The binder covers a surface of pyridoxamine 5'-phosphate oxidase from Halobacteria made of a helix that runs from acidic to nonpolar residues, a long, partly helical loop rich in hydrophobic side chains, and an adjoining strand.

Target sequence: MMECLDREEIDKMLVRKGIGTLAMVDGKQPYSIPISFGYDPEQMVCTIQWGKGDGSQKDQAIESNSNVCLTVYEQDIDDEEVWRSIVITGEIYEIEEENEERAYASLASNAEFPTDVGVWGVPFEDVEFRLFGLSTENCTGRKFASKYNGWG

Starting minibinder, 71 residues: RLYFEDLSPHAQIALTAVYRRYRREGNDEKAEFDYEEEETPDSKIFTVRAGGITYRVIITKDDRVSIERLN

Predicted structure:
């Protein structure tokens, strides 16, 4: 069984799930990484932050092509046979100074904490941090059950 | 010296928010950061210092973030 998620369901899922996979294009090569994000349902914007350390492939990718795809999925907390997924497409952009406090607020609400291993072992002042937004106005949500028919 | 992986999630947010403002203002990029954290019933308060400048970051339990330079 498969259903489309409505906007309210999408927003609720993005508020509780702050980890997804961000797909980018590095020249002709698809490139994807796990990332942590915050979500602001009033603005419909995901906030993504990362360090520009030695592994700058993600920075080169988005600087040459800002089109990205963020995929989020979860198993239902009450029914392990039920899954939800969201696919968000759009252009990632750097968050302007006037919006930084609100962007950090969305990250704080999702403070489940993915580690950017590219910055581990680097003194804090030596890391170059970048802060991005991604609109969720263009996305699709699915809900489906992995059970098969009534035979068992 | 502070390392990103040794910070709590909220400390990471507070310090990176200050870091971005500090560098945007053209300050010494080699300055070390330090901070103190205080928790109240309604918020966490971070006092962050770098390059002779002191910032206060308040993260409320309803997930608001504010950044203020104190000097």
């Amino acid at each position: 069984m498969m259903e489309c998620l409505d906007r309210e369901e999408i927003d609720k899922m993005l508020v509780r799930k702050g980890i997804g996979t961000l797909a980018m294009v590095d020249g002709k090569q698809p490139y994807s990484i796990p990332i942590s994000f915050g979500y602001d349902p009033e603005q419909m914007v995901c906030t993504i932050q990362w360090g520009k350390g030695d592994g700058s492939q993600k920075d080169q990718a988005i600087e040459s092509n800002s089109n990205v795809c963020l995929t989020v999925y979860e198993q239902d907390i009450d029914d392990e046979e039920v899954w939800r997924s969201i696919v968000i497409t759009g252009e990632i952009y750097e968050i302007e100074e006037e919006n930084e406090e609100r962007a950090y607020a969305s990250l704080a609400s999702n403070a489940e904490f993915p580690t950017d291993v590219g910055v581990w072992g680097v003194p804090f002042e030596d890391v170059e941090f970048r802060l991005f937004g991604l609109s969720t106005e263009n996305c699709t949500g699915r809900k489906f059950a992995s059970k098969y028919n009534g035979w068992g | 010296r502070l390392y990103f992986e040794d910070l709590s999630p909220h400390a990471q947010i507070a310090l990176t928010a200050v870091y971005r403002r500090y560098r945007r203002e053209g300050n010494d990029e080699k300055a070390e950061f330090d901070y103190e954290e205080e928790e109240t019933p309604d918020s966490k308060i971070f006092t962050v210092r770098a390059g002779g400048i002191t910032y206060r970051v308040i993260i409320t339990k309803d997930d608001r973030v504010s950044i203020e330079r104190l000097n």

All structures and outcomes here are computed, and none has been confirmed by experiment. Each design edits the best binder so far, called the reference, and is compared with it. Gln49 and all residues numbered above 71 belong to the target, and the others named belong to the binder.

The first design makes D63T in the binder's fourth strand, where Asp63 rests against target Ser109. In terms of predicted binding, the edit is neither a gain nor a loss. Threonine keeps the same contact, which suggests that the negative charge matters little here. The reference stands.

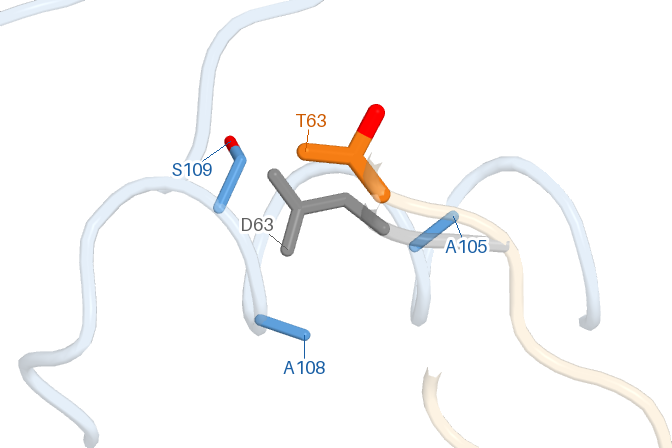
D63T beside target Ala108 and Ser109, with the old side chain gray, the new one orange and target residues blue. Throughout, dashed lines are the polar contacts of just the one model drawn; the text follows the consensus of the predictions, so the two can differ.

L7M and Y19F are made together. Loop residue Leu7 touches target Phe124, while Tyr19, in the first helix, lies against Phe124 and Val127 through Phe129 and hydrogen-bonds to the backbone of Val127 and Glu128. The computed verdict is neutral, and neither edit is kept. Met7 still meets Phe124, and Phe19 retains the packing and adds Glu125 but loses both hydrogen bonds, so the hydroxyl appears dispensable.

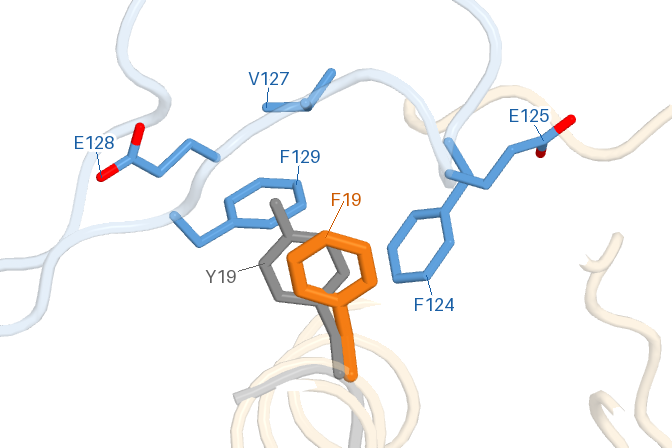
Y19F against target Phe124, Val127, Glu128 and Phe129.

Y19K replaces the same tyrosine, with its ring packing and backbone bonds, by a flexible cation. The complex is predicted to form more readily, and this design becomes the reference. Lys19 hydrogen-bonds to the backbone of target Phe124, Glu125 and Val127 while still touching Phe124 and Phe129. Nearby, Arg23 gains a salt bridge to Glu128, although Arg1 loses one to Asp126. A charged amine probably suits these carbonyls and their acidic surroundings better than either ring.

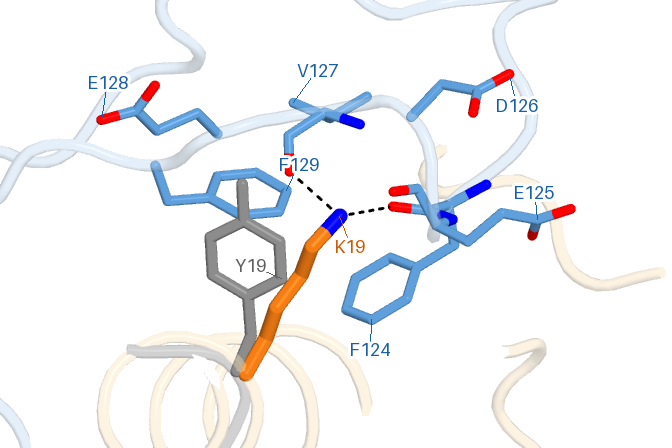
Y19K along target residues Phe124 through Phe129.

I67K alters a fourth-strand residue whose backbone hydrogen-bonds to target Glu101. Predicted binding does not change, and Ile67 stays. Lys67 keeps that bond and adds a salt bridge to Glu100, whose benefit may be offset by the cost of taking both charges from water.

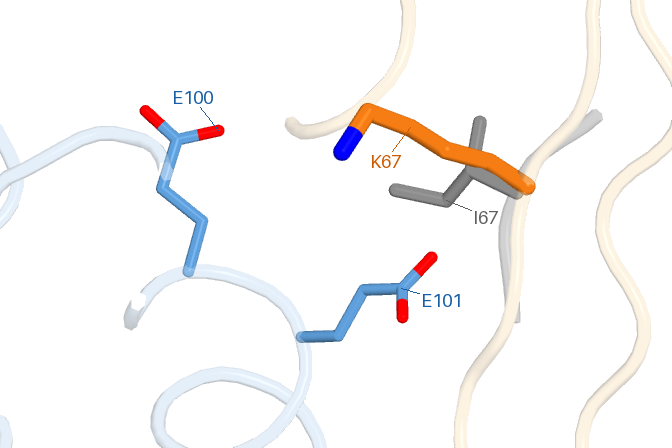
I67K near target Glu100 and Glu101.

H10Q edits the first helix, where His10 touches target Ala108 and hydrogen-bonds to its backbone. The modelled binder grips just as firmly, and the reference is retained. Gln10 makes no lasting contact, implying that the histidine's contacts contribute little.

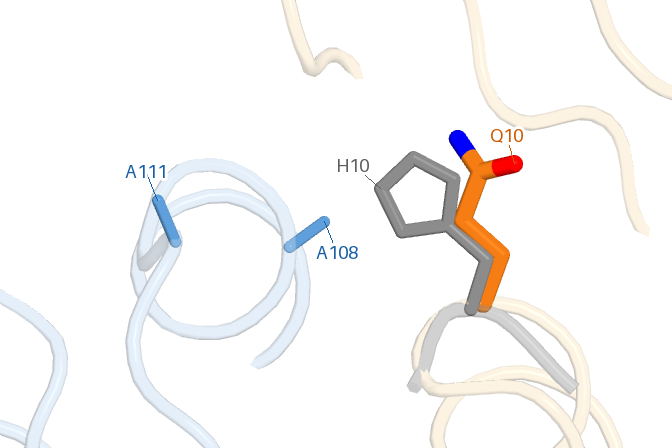
H10Q beside target Ala108 and Ala111.

D63N turns the aspartate against target Ser109 into an amide. The binder is expected to be equally potent, so the edit is set aside. Asn63 touches Ala108 as well as Ser109, and the position again seems tolerant of small polar residues.

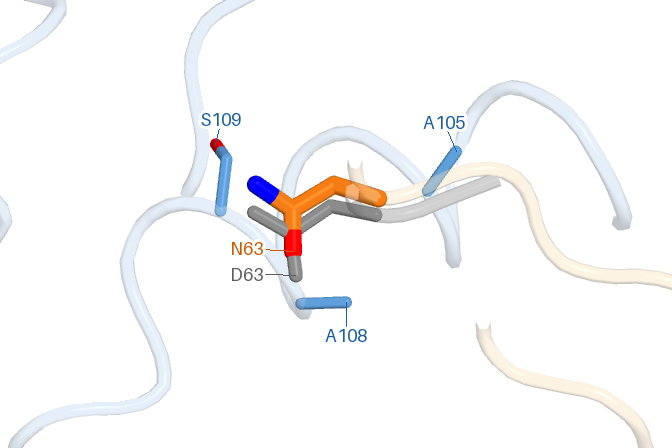
D63N near target Ala105, Ala108 and Ser109.

E29R reverses the charge of a loop residue that only grazes target Glu125. Predicted binding is no better or worse, and Glu29 remains. Arg29 forms a salt bridge to Glu128, but Arg23 already pairs with that residue, so a second partner may add little.

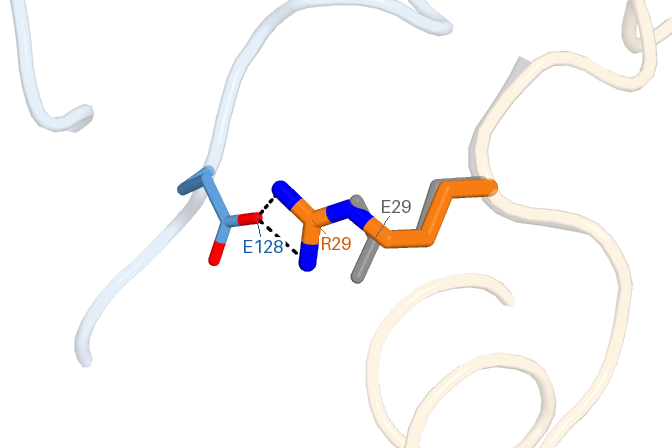
E29R with target Glu128.

The next design combines E5D, L15R and I67E. In the reference, Glu5 in the N-terminal loop touches target Trp120 and hydrogen-bonds to the Gly121 backbone, helix residue Leu15 sits on Phe124, and the Ile67 backbone bonds to Glu101. The computed verdict is strongly unfavorable, and the edits are dropped. The binder cannot be placed reliably, so no new contacts explain the result. A shorter reach at position 5, a charge against Phe124 and repulsion from the acidic helix are all plausible causes.

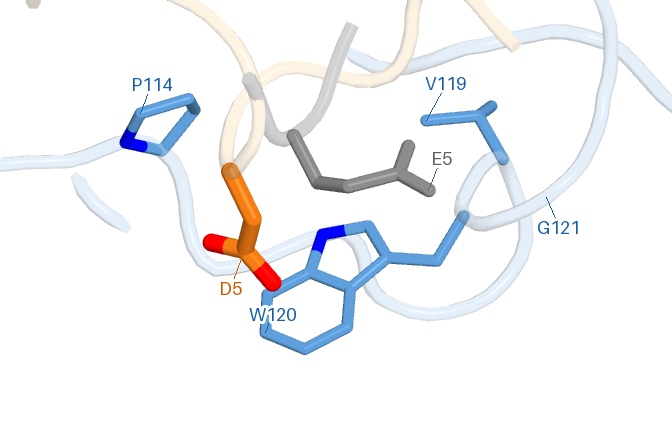
E5D, laid onto the reference pose, near target Trp120 and Gly121.

T16V removes the hydroxyl of a helix residue that hydrogen-bonds to target Gln49 and touches Phe124 and Phe129. The complex is predicted to form as readily, and Thr16 is kept. Val16 contacts all three residues without the hydrogen bond, so packing by a similarly shaped side chain may compensate.

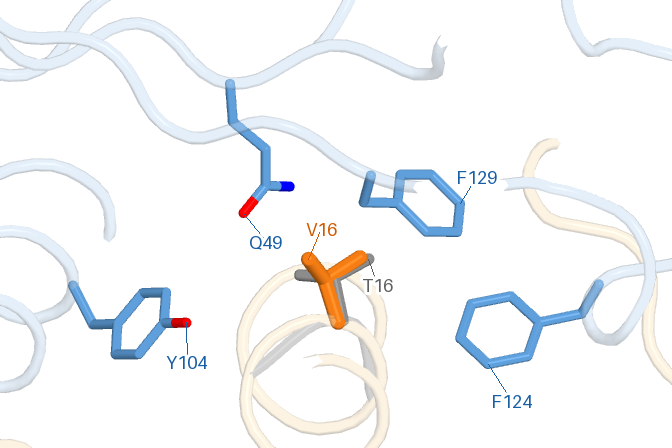
T16V among target Gln49, Tyr104, Phe124 and Phe129.

I13V and F33W shrink a helix residue lying on target Tyr104, Leu107 and Ala108 and enlarge a loop residue on Phe124. Predicted binding increases, and both edits enter the reference. Val13 keeps all three partners, while Trp33 reaches Glu125 as well as Phe124. Broader coverage by the indole or an easier fit for valine could be responsible, as neither is tested alone.

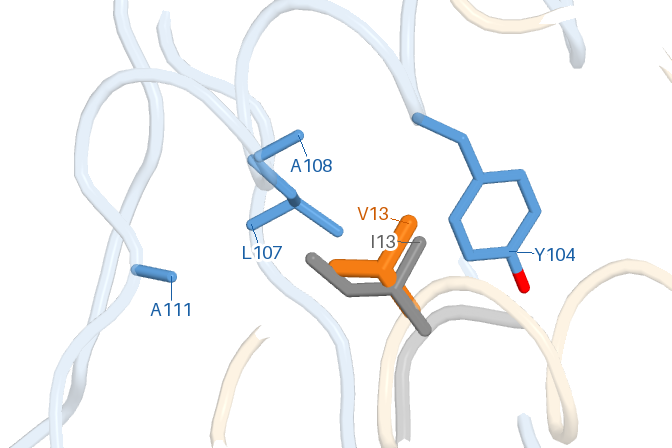
I13V against target Tyr104, Leu107 and Ala108.

T16V is then made in this new reference, where Thr16 bonds to target Gln49 and contacts it along with Phe124 and Phe129. The modelled grip is just as firm, and threonine again stays. Val16 touches Gln49 and Phe129, and, as in the earlier T16V design, Arg20 trades packing against Tyr104 for a hydrogen bond to it. The bond to Gln49 appears optional in both backgrounds.

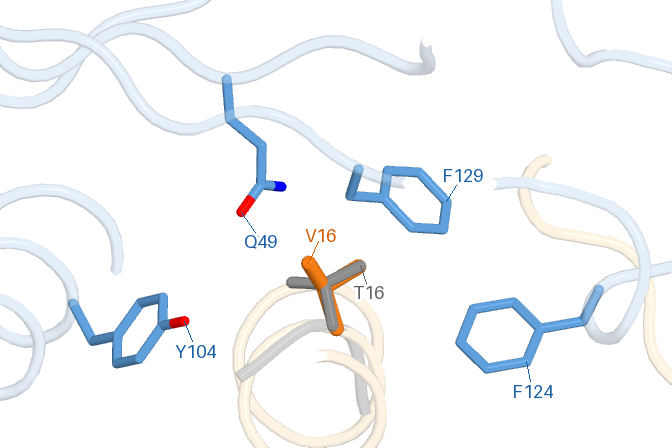
T16V with target Gln49, Tyr104, Phe124 and Phe129.

I67V shortens a strand residue that now only brushes target Glu101. Expected potency is unchanged, and so is the reference. Val67 bonds to Glu101 through its backbone, an interaction unlikely to need a particular side chain.

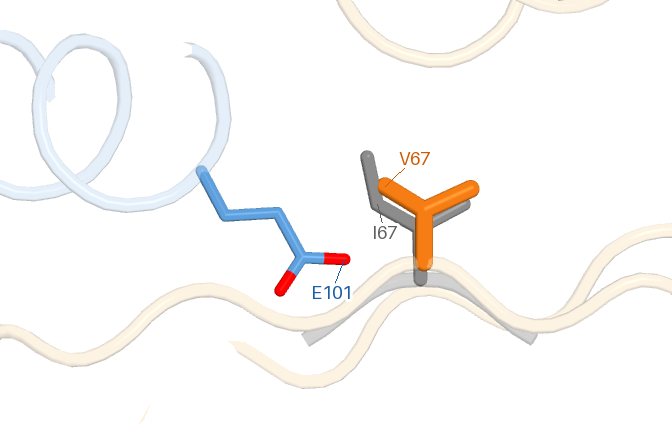
I67V next to target Glu101.

L2I, Y3L and H10Q come together. Leu2 shares a backbone-to-backbone hydrogen bond with target Phe124, Tyr3 lies along Gly121, Val122 and Pro123, and His10 meets Ala108. For predicted binding this is a large step backward, and the design is discarded. Ile2 keeps its bond and adds packing against Phe124, but Leu3 reaches only Gly121 and Gln10 has no stable partner. Since H10Q alone is neutral in an earlier reference, suspicion falls on the N-terminal pair, perhaps on the loss of the ring.

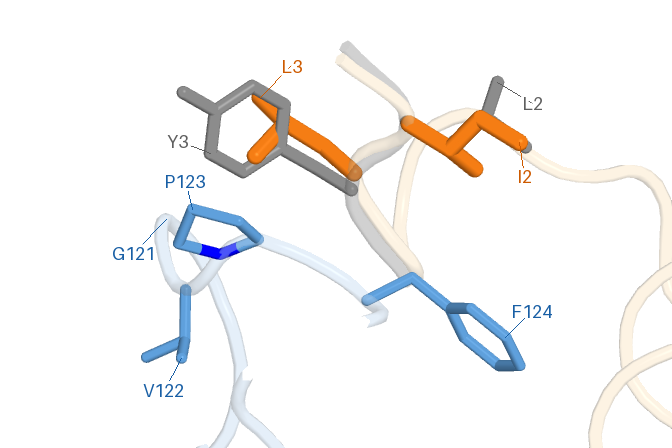
Y3L and L2I along target Gly121 through Phe124.

E5Y puts an aromatic ring in place of the glutamate that touches target Trp120 and bonds to the Gly121 backbone. The computed verdict is unfavorable, and Glu5 is retained. Tyr5 still meets Trp120 but loses the hydrogen bond, which suggests that the carboxylate helps anchor the binder's loop.

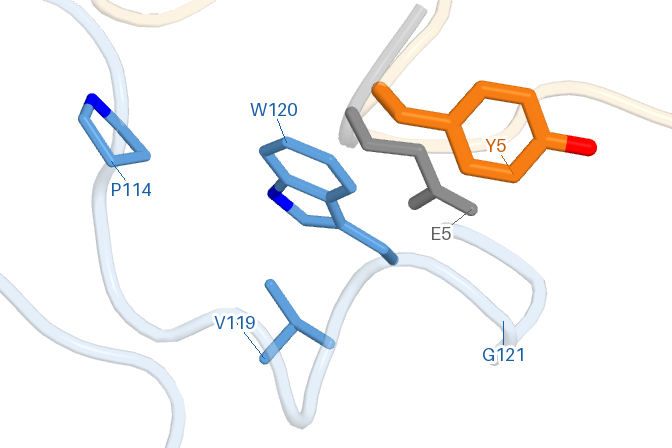
E5Y near target Val119, Trp120 and Gly121.

V13F and V65N alter two residues facing the target helix: Val13 on Tyr104, Leu107 and Ala108, and strand residue Val65 on Tyr104 and Ala105. The complex is predicted to form far less readily, so both valines stay. Phe13 adds contacts with Gln49 and Ala111, while Thr16 loses its hold on Gln49. Asn65 exchanges its packing for a hydrogen bond to the Ala105 backbone. Crowding by the ring, lost nonpolar cover on Tyr104, or both may account for the decline.

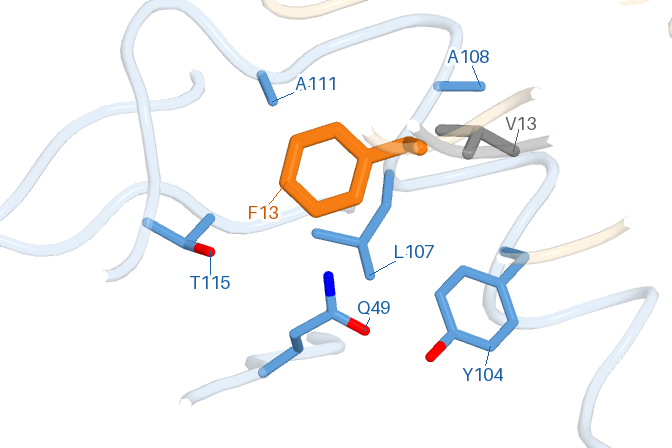
V13F among target Gln49, Tyr104, Leu107, Ala108 and Ala111.

Y3H, F4L and L15V edit the N-terminal loop and first helix. Tyr3 lies along target Gly121 through Pro123, Phe4 touches Val119 and Phe129, and Leu15 meets Phe124. Predicted binding increases, and all three edits are carried forward. His3 keeps Gly121 and Val122, Leu4 contacts Thr115, Phe124 and Phe129, and Val15 stays on Phe124. Leu2 now also packs against Phe124, and Pro9 and Val13 reach Pro114. Smaller side chains may let the binder settle against the target loop, though no single edit can be credited.

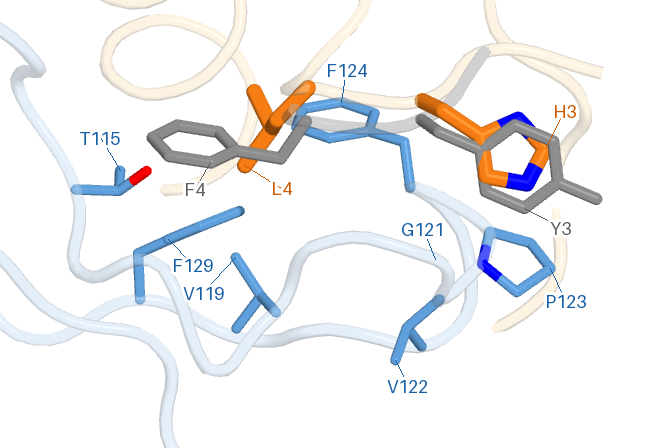
F4L and Y3H near target Thr115, Val119, Gly121 through Phe124, and Phe129.

This design is the best overall. It carries Y3H, F4L, I13V, L15V, Y19K and F33W, has a confidently modelled interface, and is predicted to bind far better than the starting binder.

Final sequence: RLHLEDLSPHAQVAVTAVKRRYRREGNDEKAEWDYEEEETPDSKIFTVRAGGITYRVIITKDDRVSIERLN

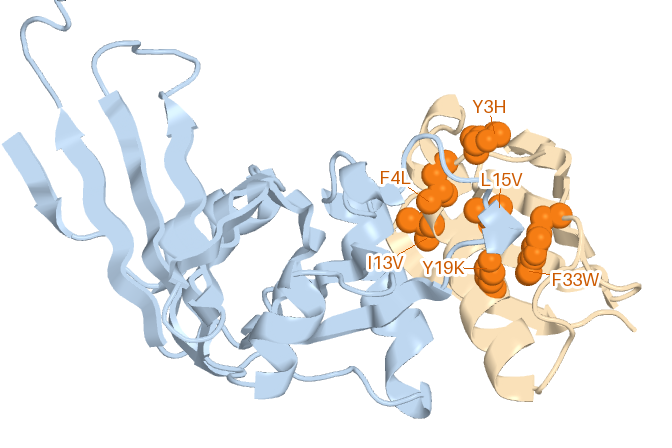
The whole final complex, with the target pale blue, the binder pale orange and side chains that differ from the start as orange spheres.

The predictions favor a binder that covers two nonpolar patches on this target. Leu2, Leu4, Val15, Thr16 and Trp33 gather around target Phe124 and Phe129, while the small side chains of Val13, Ala17 and Val65 fit around Tyr104. At the edges, single edits give the clearest guidance: lysine at position 19 to meet the backbone carbonyls of Phe124, Glu125 and Val127, and glutamate rather than tyrosine at position 5 to bond with Gly121. Binder arginines 1, 20, 23 and 24 pair with the acidic rim, although none is tested, and extra salt bridges from positions 29 and 67 bring no predicted gain. Positions 10, 16 and 63 tolerate the single edits tried. On the less certain evidence of combined edits, the predictions favor keeping a ring at position 3 and avoiding bulk at 13, charge at 15, a polar residue at 65 and an acid at 67.